An arginine on one of the helices of this target, a cytotoxin from an unclassified Chloroflexota bacterium, offered a binder both a positive tip and a long, greasy stem. Nearby lay small hydrophobic residues, strands and loops dotted with charges. The binder was a 124-residue nanobody, which met this surface with its CDR1 and CDR3 loops.

Target sequence (possibly one domain of the protein): MKTVRVLVQPREAEVVRRLAPDPKKRVRAVLNALQDDPRLGEPLIGDLLGLWKVPVGQYRVVYRSRRRLVEIVSVGPRETIYIDLIRERRARGKG

Starting nanobody: QVQLQESGGGLVQAGGSLRLSCAASGRTSSKLYMGWFRQAPGKEREFVATVSSSGGSTVYADFVKGRFTLSRDNAKNMVYLQMNSLKPEDTAVYYCGASVFPLNENTLDDAQYWGQGTQVTVSS

A model of the two together, with the target as the first chain:
Amino acid sequence: MKTVRVLVQPREAEVVRRLAPDPKKRVRAVLNALQDDPRLGEPLIGDLLGLWKVPVGQYRVVYRSRRRLVEIVSVGPRETIYIDLIRERRARGKG
Amino acid sequence: QVQLQESGGGLVQAGGSLRLSCAASGRTSSKLYMGWFRQAPGKEREFVATVSSSGGSTVYADFVKGRFTLSRDNAKNMVYLQMNSLKPEDTAVYYCGASVFPLNENTLDDAQYWGQGTQVTVSS
């Protein structure tokens, strides 16, 4: 029974560290749970195809799952996280 | 990989009792907070009760306190909702939900796993 690795880059780790105590605990529970179930969230569509999300109150945890690796792509407010990610993809992919 | 399957719904007269069951499958199911939610026609889904993974902590919505009892059997991967003194207002589809963190009325949309629902109809 092998646990999936969850990779959190320094930028995203800092976002989590700065959350208020209650959302921080819940996000950390999600990150731990992704080691056991990479299909924990819901798949995204359209411009964010290939990514997954887990709602945590007003926040979202967005990740990519490949084989036995889960990469945390972003953690942020539900209101802005998808728009910001789409802009980032367009700047990188089109540029 | 966690799957939830409800059973035990049906038609019952007011004042009667039903016992709902939720069978959980998947290796991590024993680590989850599990609970029951309900949705009446034309209404939003509402919290009914939740239990910790160990079974040692239960939380009930105010409207069902004293009438419903939630229990958990981790050896069988089952969660049960014993519903007594049923009222027509309890008529709804009852859903089993599971989450990696505690559930309550403020976290309805944060459960990561849901069953398909079981109908409970309480006639007057």

All structures and effects on binding described here came from computer prediction, with no laboratory testing. Residues are numbered straight along each chain, without an antibody numbering scheme.

At the start, CDR3's Val100 and Phe101 leaned on the helix carrying the target's Arg26, and the binder's Asp110 formed a salt bridge with that arginine. In CDR1, Thr28 and Lys31 met target Asp36. A script chose the swaps, applying each step to the current lead, the best design up to then.

## Step 1: E105Y and A111F

E105Y plus A111F was predicted to bind more strongly than the starting design and became the current lead. Neither CDR3 position touched the target steadily, before or after. Elsewhere, the binder's Phe101 reached target Val56, and its Asn104 and Pro102 backbone hydrogen-bonded to Arg26, while Asp110 let go of Gly57. The aromatic rings may have helped indirectly by reshaping the loop.

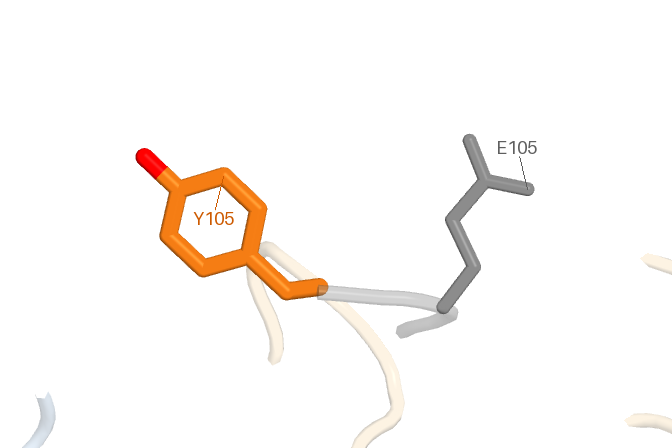
The E105Y swap, with no target residue close enough to draw; close-ups show old side chains in gray, new ones in orange and target residues in blue. Throughout, dashed lines are the polar contacts of just the one model drawn; the text goes by what most predictions agree on, which may be fewer bonds.

## Step 2: D110N and Y113R

The computed verdict on D110N with Y113R was a poorer binder, so neither was kept. Asn110 hydrogen-bonded to target Arg26, which the aspartate now only grazed. Arg113 replaced the tyrosine's hydrogen bond to target Asp37 with a salt bridge and reached the backbone of Arg39 and Leu40. Possibly outweighing this, the binder's Pro102 and Asn104 lost their bonds to Arg26, and Val100 left Val30.

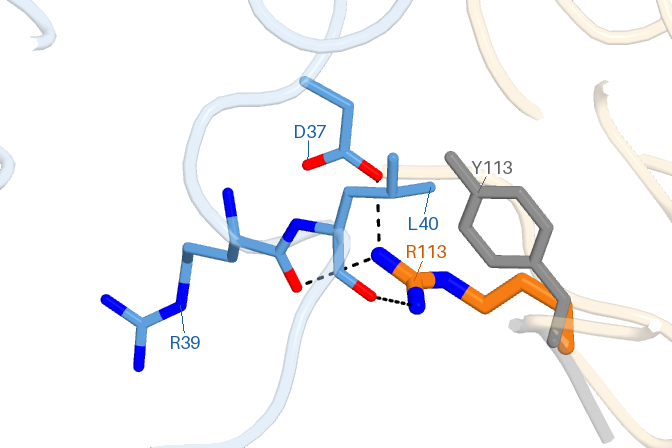
Y113R beside target Asp37, Arg39 and Leu40.

## Step 3: S29A and D110N

Once S29A and D110N were introduced, the modelled interaction weakened, and the pair was dropped. CDR1 position 29 had no lasting target contact in either form. Asn110 again bonded to target Arg26, and the binder's Val100, Pro102 and Asn104 suffered the same losses as before. The repetition suggested that Asn110 unsettled this version of the loop.

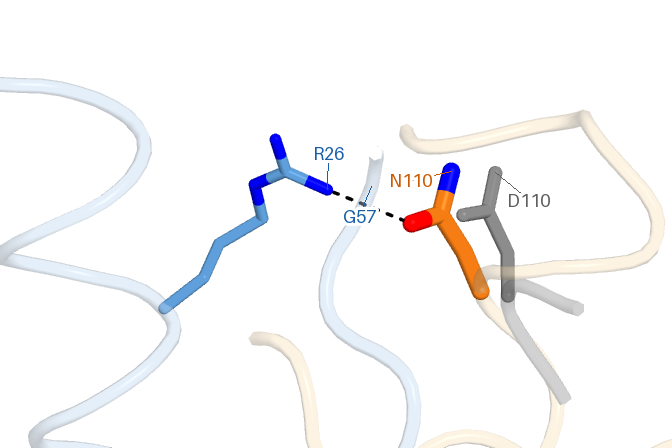
D110N with target Arg26 and Gly57.

## Step 4: Y113A

For Y113A, predicted binding fell far below the current lead's, and the tyrosine stayed. At the end of CDR3, Tyr113 had rested against target Asp37 and Leu40 while hydrogen-bonding to the aspartate. Alanine has neither that reach nor a polar tip, and the variant could not be placed reliably on the target.

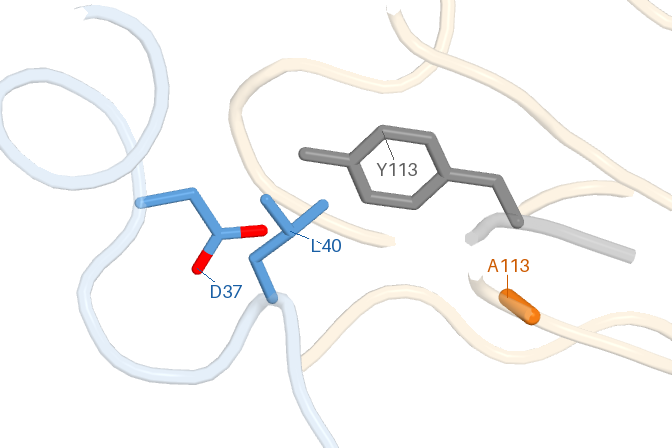
Y113A near target Asp37 and Leu40.

## Step 5: Y33A, P102S and Y113R

With Y33A, P102S and Y113R in place, the binder roughly matched the current lead in the prediction and did not replace it. Position 33 stayed clear of the target, while Ser102 lacked the proline's backbone bond to target Arg26. Arg113 gave up Asp37 but kept Leu40 and bonded to the backbone of Arg39 and Gly41. The binder's Gln1 and Val2 joined that target loop as Asn104 left Arg26, so gains and losses may have cancelled.

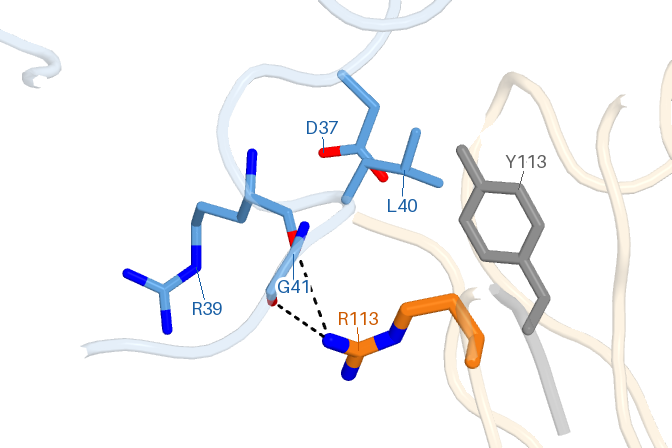
Y113R among target Asp37, Arg39, Leu40 and Gly41.

## Step 6: L103A and D110N

L103A plus D110N came out far weaker than the current lead in the model and was discarded. The binder's Leu103 and Asp110 had each brushed target Arg26. Ala103 made no stable contact, Asn110 merely skimmed Gly57, and Asn104 lost its hydrogen bond to Arg26. CDR3 seemed to loosen around the arginine, with nothing gained in return.

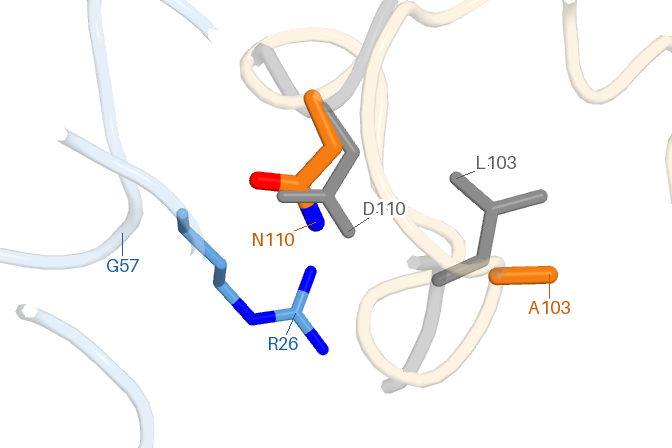
D110N and L103A, with target Arg26 and Gly57.

## Step 7: R27M

The predicted verdict on R27M was an equivalent binder, and the arginine was retained. This CDR1 side chain went from glancing off target Met1 to glancing off Asp36, while neighboring Thr28 lost touch with Asp36. A positive charge here apparently mattered little at this stage.

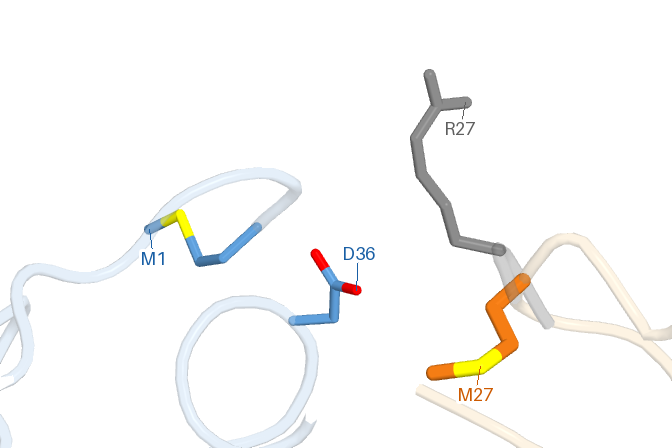
R27M with target Met1 and Asp36.

## Step 8: N104G and D109E

After N104G and D109E went in, the computed interaction was about the same, so the current lead stood. Glycine surrendered Asn104's contact with target Arg26, and the binder's Val100, Pro102 and Tyr113 also shed contacts. Glu109 did what the aspartate had done, lying against target Pro55 and forming a salt bridge with Arg60. Either acid seemed to serve, and Asn104's side chain looked dispensable in this pairing.

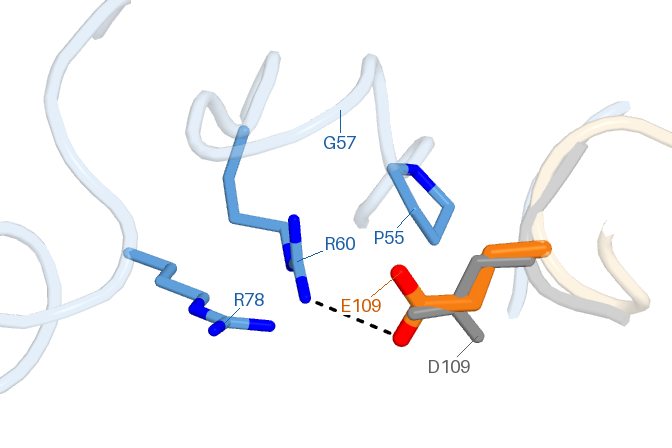
D109E with target Pro55, Gly57, Arg60 and Arg78.

## Step 9: N104D

N104D brought a large loss in predicted binding and was not kept. The binder's Asn104 had hydrogen-bonded to target Arg26, and aspartate turned that into a salt bridge. However, it also put a negative charge close to target Asp22, one helical turn away. Repulsion is a plausible explanation, and fits the tolerance of uncharged glycine in step 8.

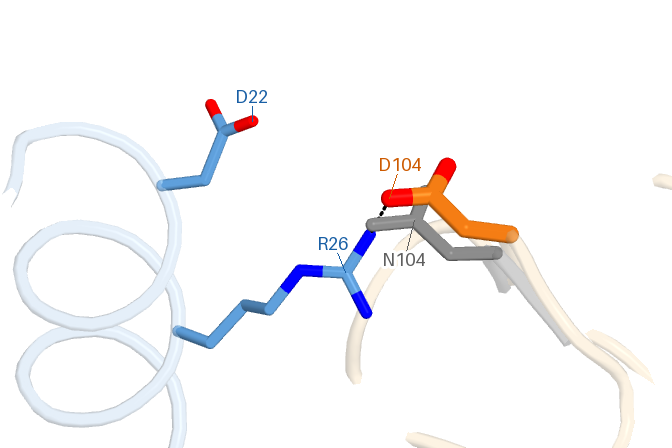
N104D near target Asp22 and Arg26.

## Step 10: L103I and Y113F

Carrying L103I and Y113F, the binder was predicted to underperform the current lead badly, and both were set aside. Ile103 lost the leucine's faint touch on target Arg26. Lacking a hydroxyl, Phe113 could not hydrogen-bond to Asp37 and sat against Leu40 and Val54. The whole nanobody shifted, pulling Phe101 off target Val30 and Val56. The missing polar tip may have been responsible, though the swaps were not separated.

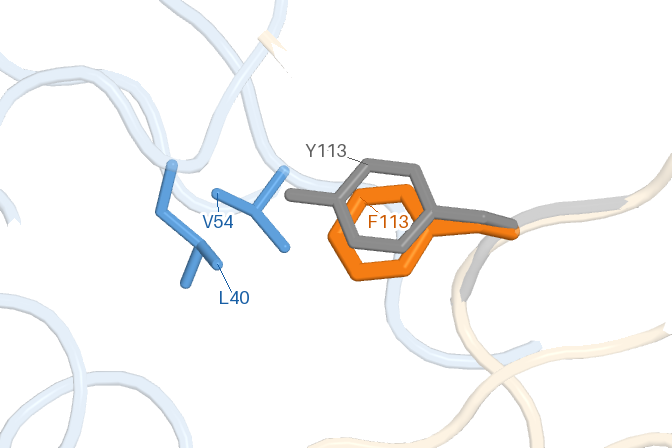
Y113F with target Leu40 and Val54, the old binder overlaid on the new pose.

## Step 11: R27K and F101R

R27K with F101R was predicted to be far weaker than the current lead, which stayed. No dependable binding arrangement emerged. The binder's Arg27 had hardly met the target, whereas Phe101 had nestled against target Arg26, Val30 and Val56. Since position 27 had tolerated methionine, the likelier cause was putting a positive charge into a greasy patch beside another arginine.

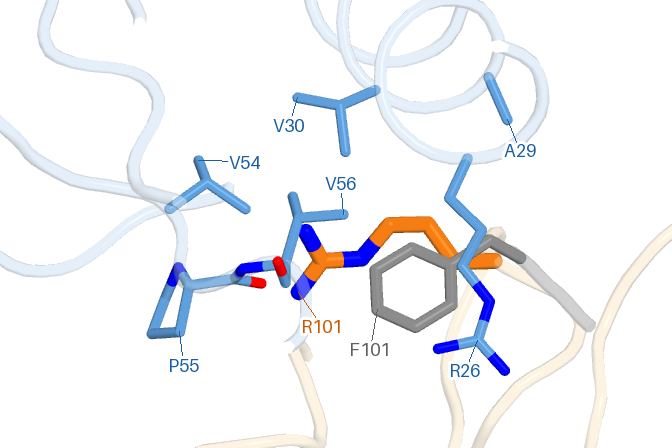
F101R overlaid on the earlier design's pose, near target Arg26, Val30 and Val56.

## Step 12: L103P, T107S and Y113R

The model judged the L103P, T107S and Y113R variant an improved binder, and it became the current lead. Neither Pro103 nor Ser107 held the target steadily. Arg113 kept Leu40 and traded Asp37 for the backbone of target Arg39. The binder's Gln1 and Val2 engaged the same loop, and Asp109 moved from Pro55 to a backbone hydrogen bond with Gly57. Y113R had not improved the prediction in earlier combinations, so its companions may have mattered, perhaps by altering CDR3's shape.

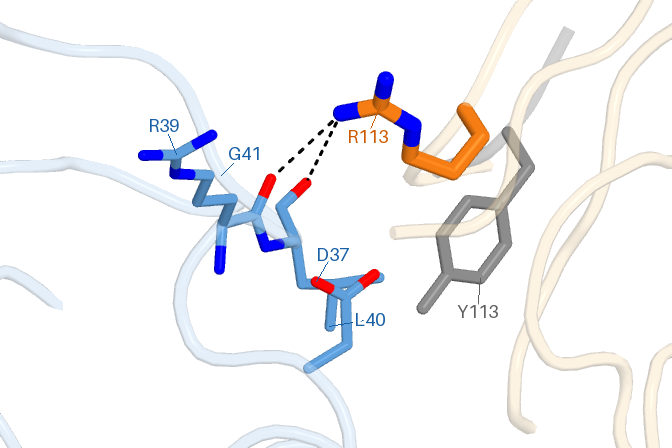
Y113R alongside target Asp37, Arg39, Leu40 and Gly41.

## Step 13: D110N

When D110N was introduced alone, the predicted interaction weakened sharply, and the swap was rejected. In the current lead, the binder's Asp110 formed a salt bridge with target Arg26 and a hydrogen bond to the Gly57 backbone. Asparagine kept the Gly57 bond but offered the arginine only a neutral hydrogen bond. This version of the loop appeared to depend on the charge.

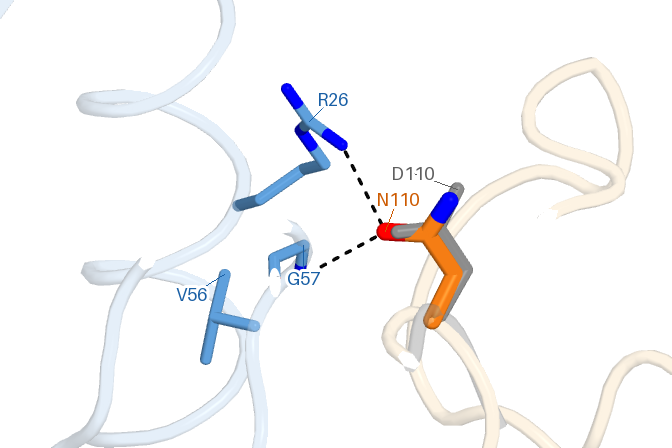
D110N with target Arg26, Val56 and Gly57.

## Step 14: Y33A

Y33A by itself gave a gain in predicted binding and was carried forward. Neither tyrosine nor alanine at this CDR1 position had a steady target contact, so the effect was presumably indirect, perhaps giving CDR3 room to resettle. The binder's Tyr105 now hydrogen-bonded to target Asp22 and lay against Arg26, and Lys31 formed a salt bridge with Asp36. In exchange, Val100 left Val30, Pro102 released Arg26, and Asp110 released Gly57.

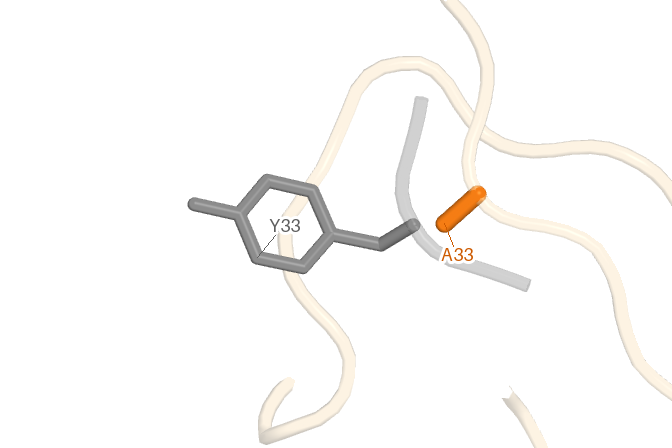
Y33A, with no target residue near enough to be drawn.

## Step 15: L108P and D110N

With L108P and D110N in place, the binder outperformed the current lead in the model and took over. Position 108 stayed off the target. Asn110 exchanged the salt bridge with target Arg26 for a hydrogen bond and regained the Gly57 backbone. It had made those same bonds in step 13, so contacts alone did not explain the reversal. Pro108, or the earlier Ala33, may have favored a loop shape that suited asparagine.

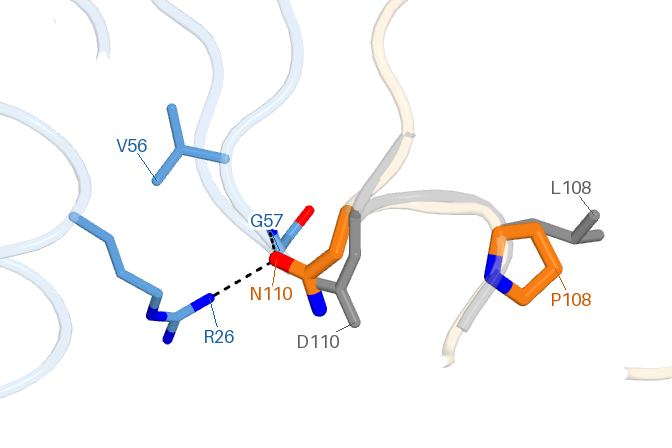
D110N and L108P, with target Arg26, Val56 and Gly57.

## Step 16: R113Q

R113Q was predicted to be about equivalent to the current lead, and the arginine remained. The binder's Arg113 had rested on target Leu40, bonded to the Gly41 backbone and formed a salt bridge with Glu42. Glutamine replaced all this with a hydrogen bond to the Leu40 backbone. Alongside the alanine and phenylalanine results, this suggested that a long side chain able to hydrogen-bond mattered more than charge.

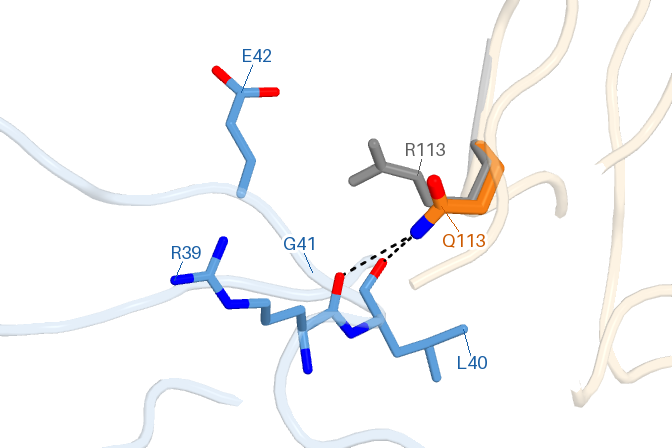
R113Q beside target Arg39, Leu40, Gly41 and Glu42.

## Step 17: R27N and N110L

The computed verdict on R27N with N110L was a severely impaired binder, and neither swap survived. The binder's Arg27 had by now found the backbone of target Asp36, which the shorter asparagine missed. Leucine's side chain could not reproduce Asn110's hydrogen bonds and only brushed target Arg26, Val56 and Gly57. The binder's Gln1, Thr28 and Phe101 lost contacts too. Removing a polar link at either position could have contributed.

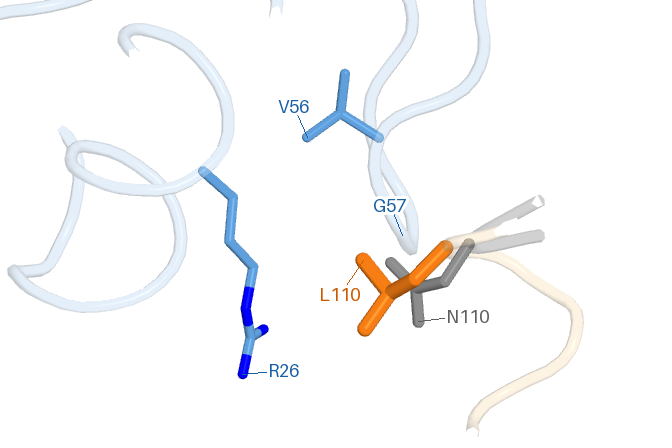
N110L near target Arg26, Val56 and Gly57.

## Step 18: Y105W and Q112Y

Once Y105W and Q112Y were made, modelled binding dropped steeply, leaving the current lead unchanged. The variant had no trustworthy placement. The binder's Tyr105 had lain against target Asp22 and Arg26, hydrogen-bonding to the aspartate. Gln112 had fitted among Leu40, Val54 and Pro55, bonding to the proline's backbone. Bulkier rings may have crowded either spot.

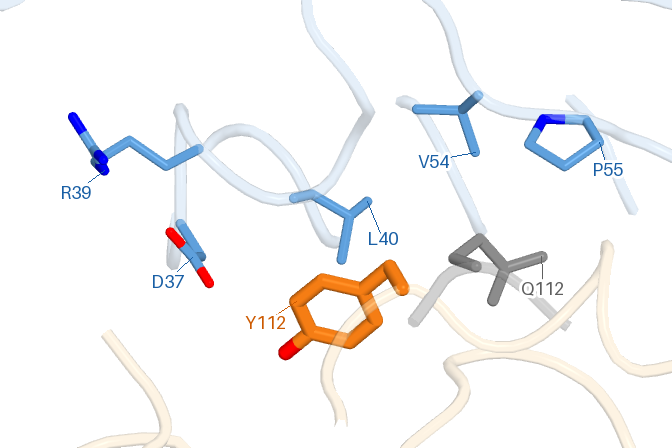
Q112Y with target Asp37, Arg39, Leu40, Val54 and Pro55.

## Step 19: Y105F, D109F and F111L

Y105F, D109F and F111L together produced a large predicted loss and were discarded. Again the model found no convincing way to seat the binder. Phe105 lacked the hydroxyl for target Asp22, and Phe109 lacked the charge that had paired with Arg60 and Arg78. Phe111 had only grazed Pro55, so the lost polar groups were the more obvious suspects, although no swap was isolated.

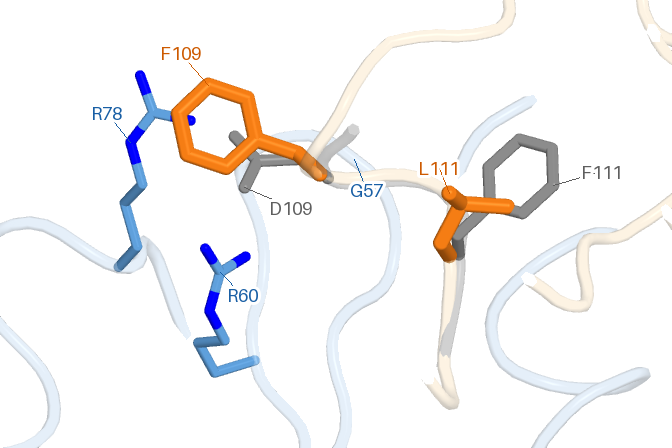
D109F and F111L overlaid on the earlier design's pose, with target Gly57, Arg60 and Arg78.

## What this target wants

The best design was the one from step 15, carrying Y33A, L103P, E105Y, T107S, L108P, D110N, A111F and Y113R. It was predicted to bind far better than the start, with a confidently modelled interface.

Final nanobody: QVQLQESGGGLVQAGGSLRLSCAASGRTSSKLAMGWFRQAPGKEREFVATVSSSGGSTVYADFVKGRFTLSRDNAKNMVYLQMNSLKPEDTAVYYCGASVFPPNYNSPDNFQRWGQGTQVTVSS

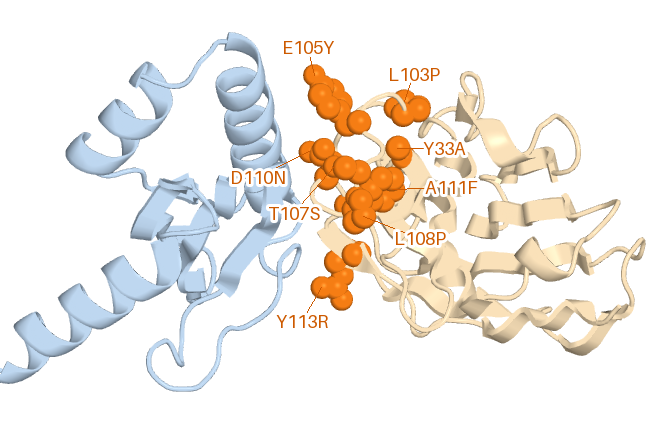
The final complex, with the target in pale blue, the binder in pale orange and side chains that differ from the start as orange spheres.

The predictions favored surrounding target Arg26 with complementary CDR3 side chains. Phe101 supplied a hydrophobic ring against Arg26, Ala29, Val30 and Val56, while Tyr105 lay along the arginine and bonded to Asp22. Position 110 suited a small polar residue linking Arg26 to Gly57, with the choice of aspartate or asparagine depending on the rest of the binder.

Further out, the model favored an acid at binder position 109 facing target Arg60 and Arg78, glutamine at 112 against the strand, and a long, hydrogen-bonding side chain at 113 beside Leu40. Val100 covered target Ala33 and Leu40, Gln1 met Arg39, and CDR1's Arg27, Thr28 and Lys31 gathered around Asp36. Residues off the interface counted too, most clearly the small alanine at 33.

The predictions argued against an acid at binder position 104, near target Asp22, and against alanine at 113. Less certainly, since those swaps came in groups, they also disfavored a positive charge at 101, bulkier rings at 105 or 112, and purely hydrophobic replacements at 105, 109, 110 or 113.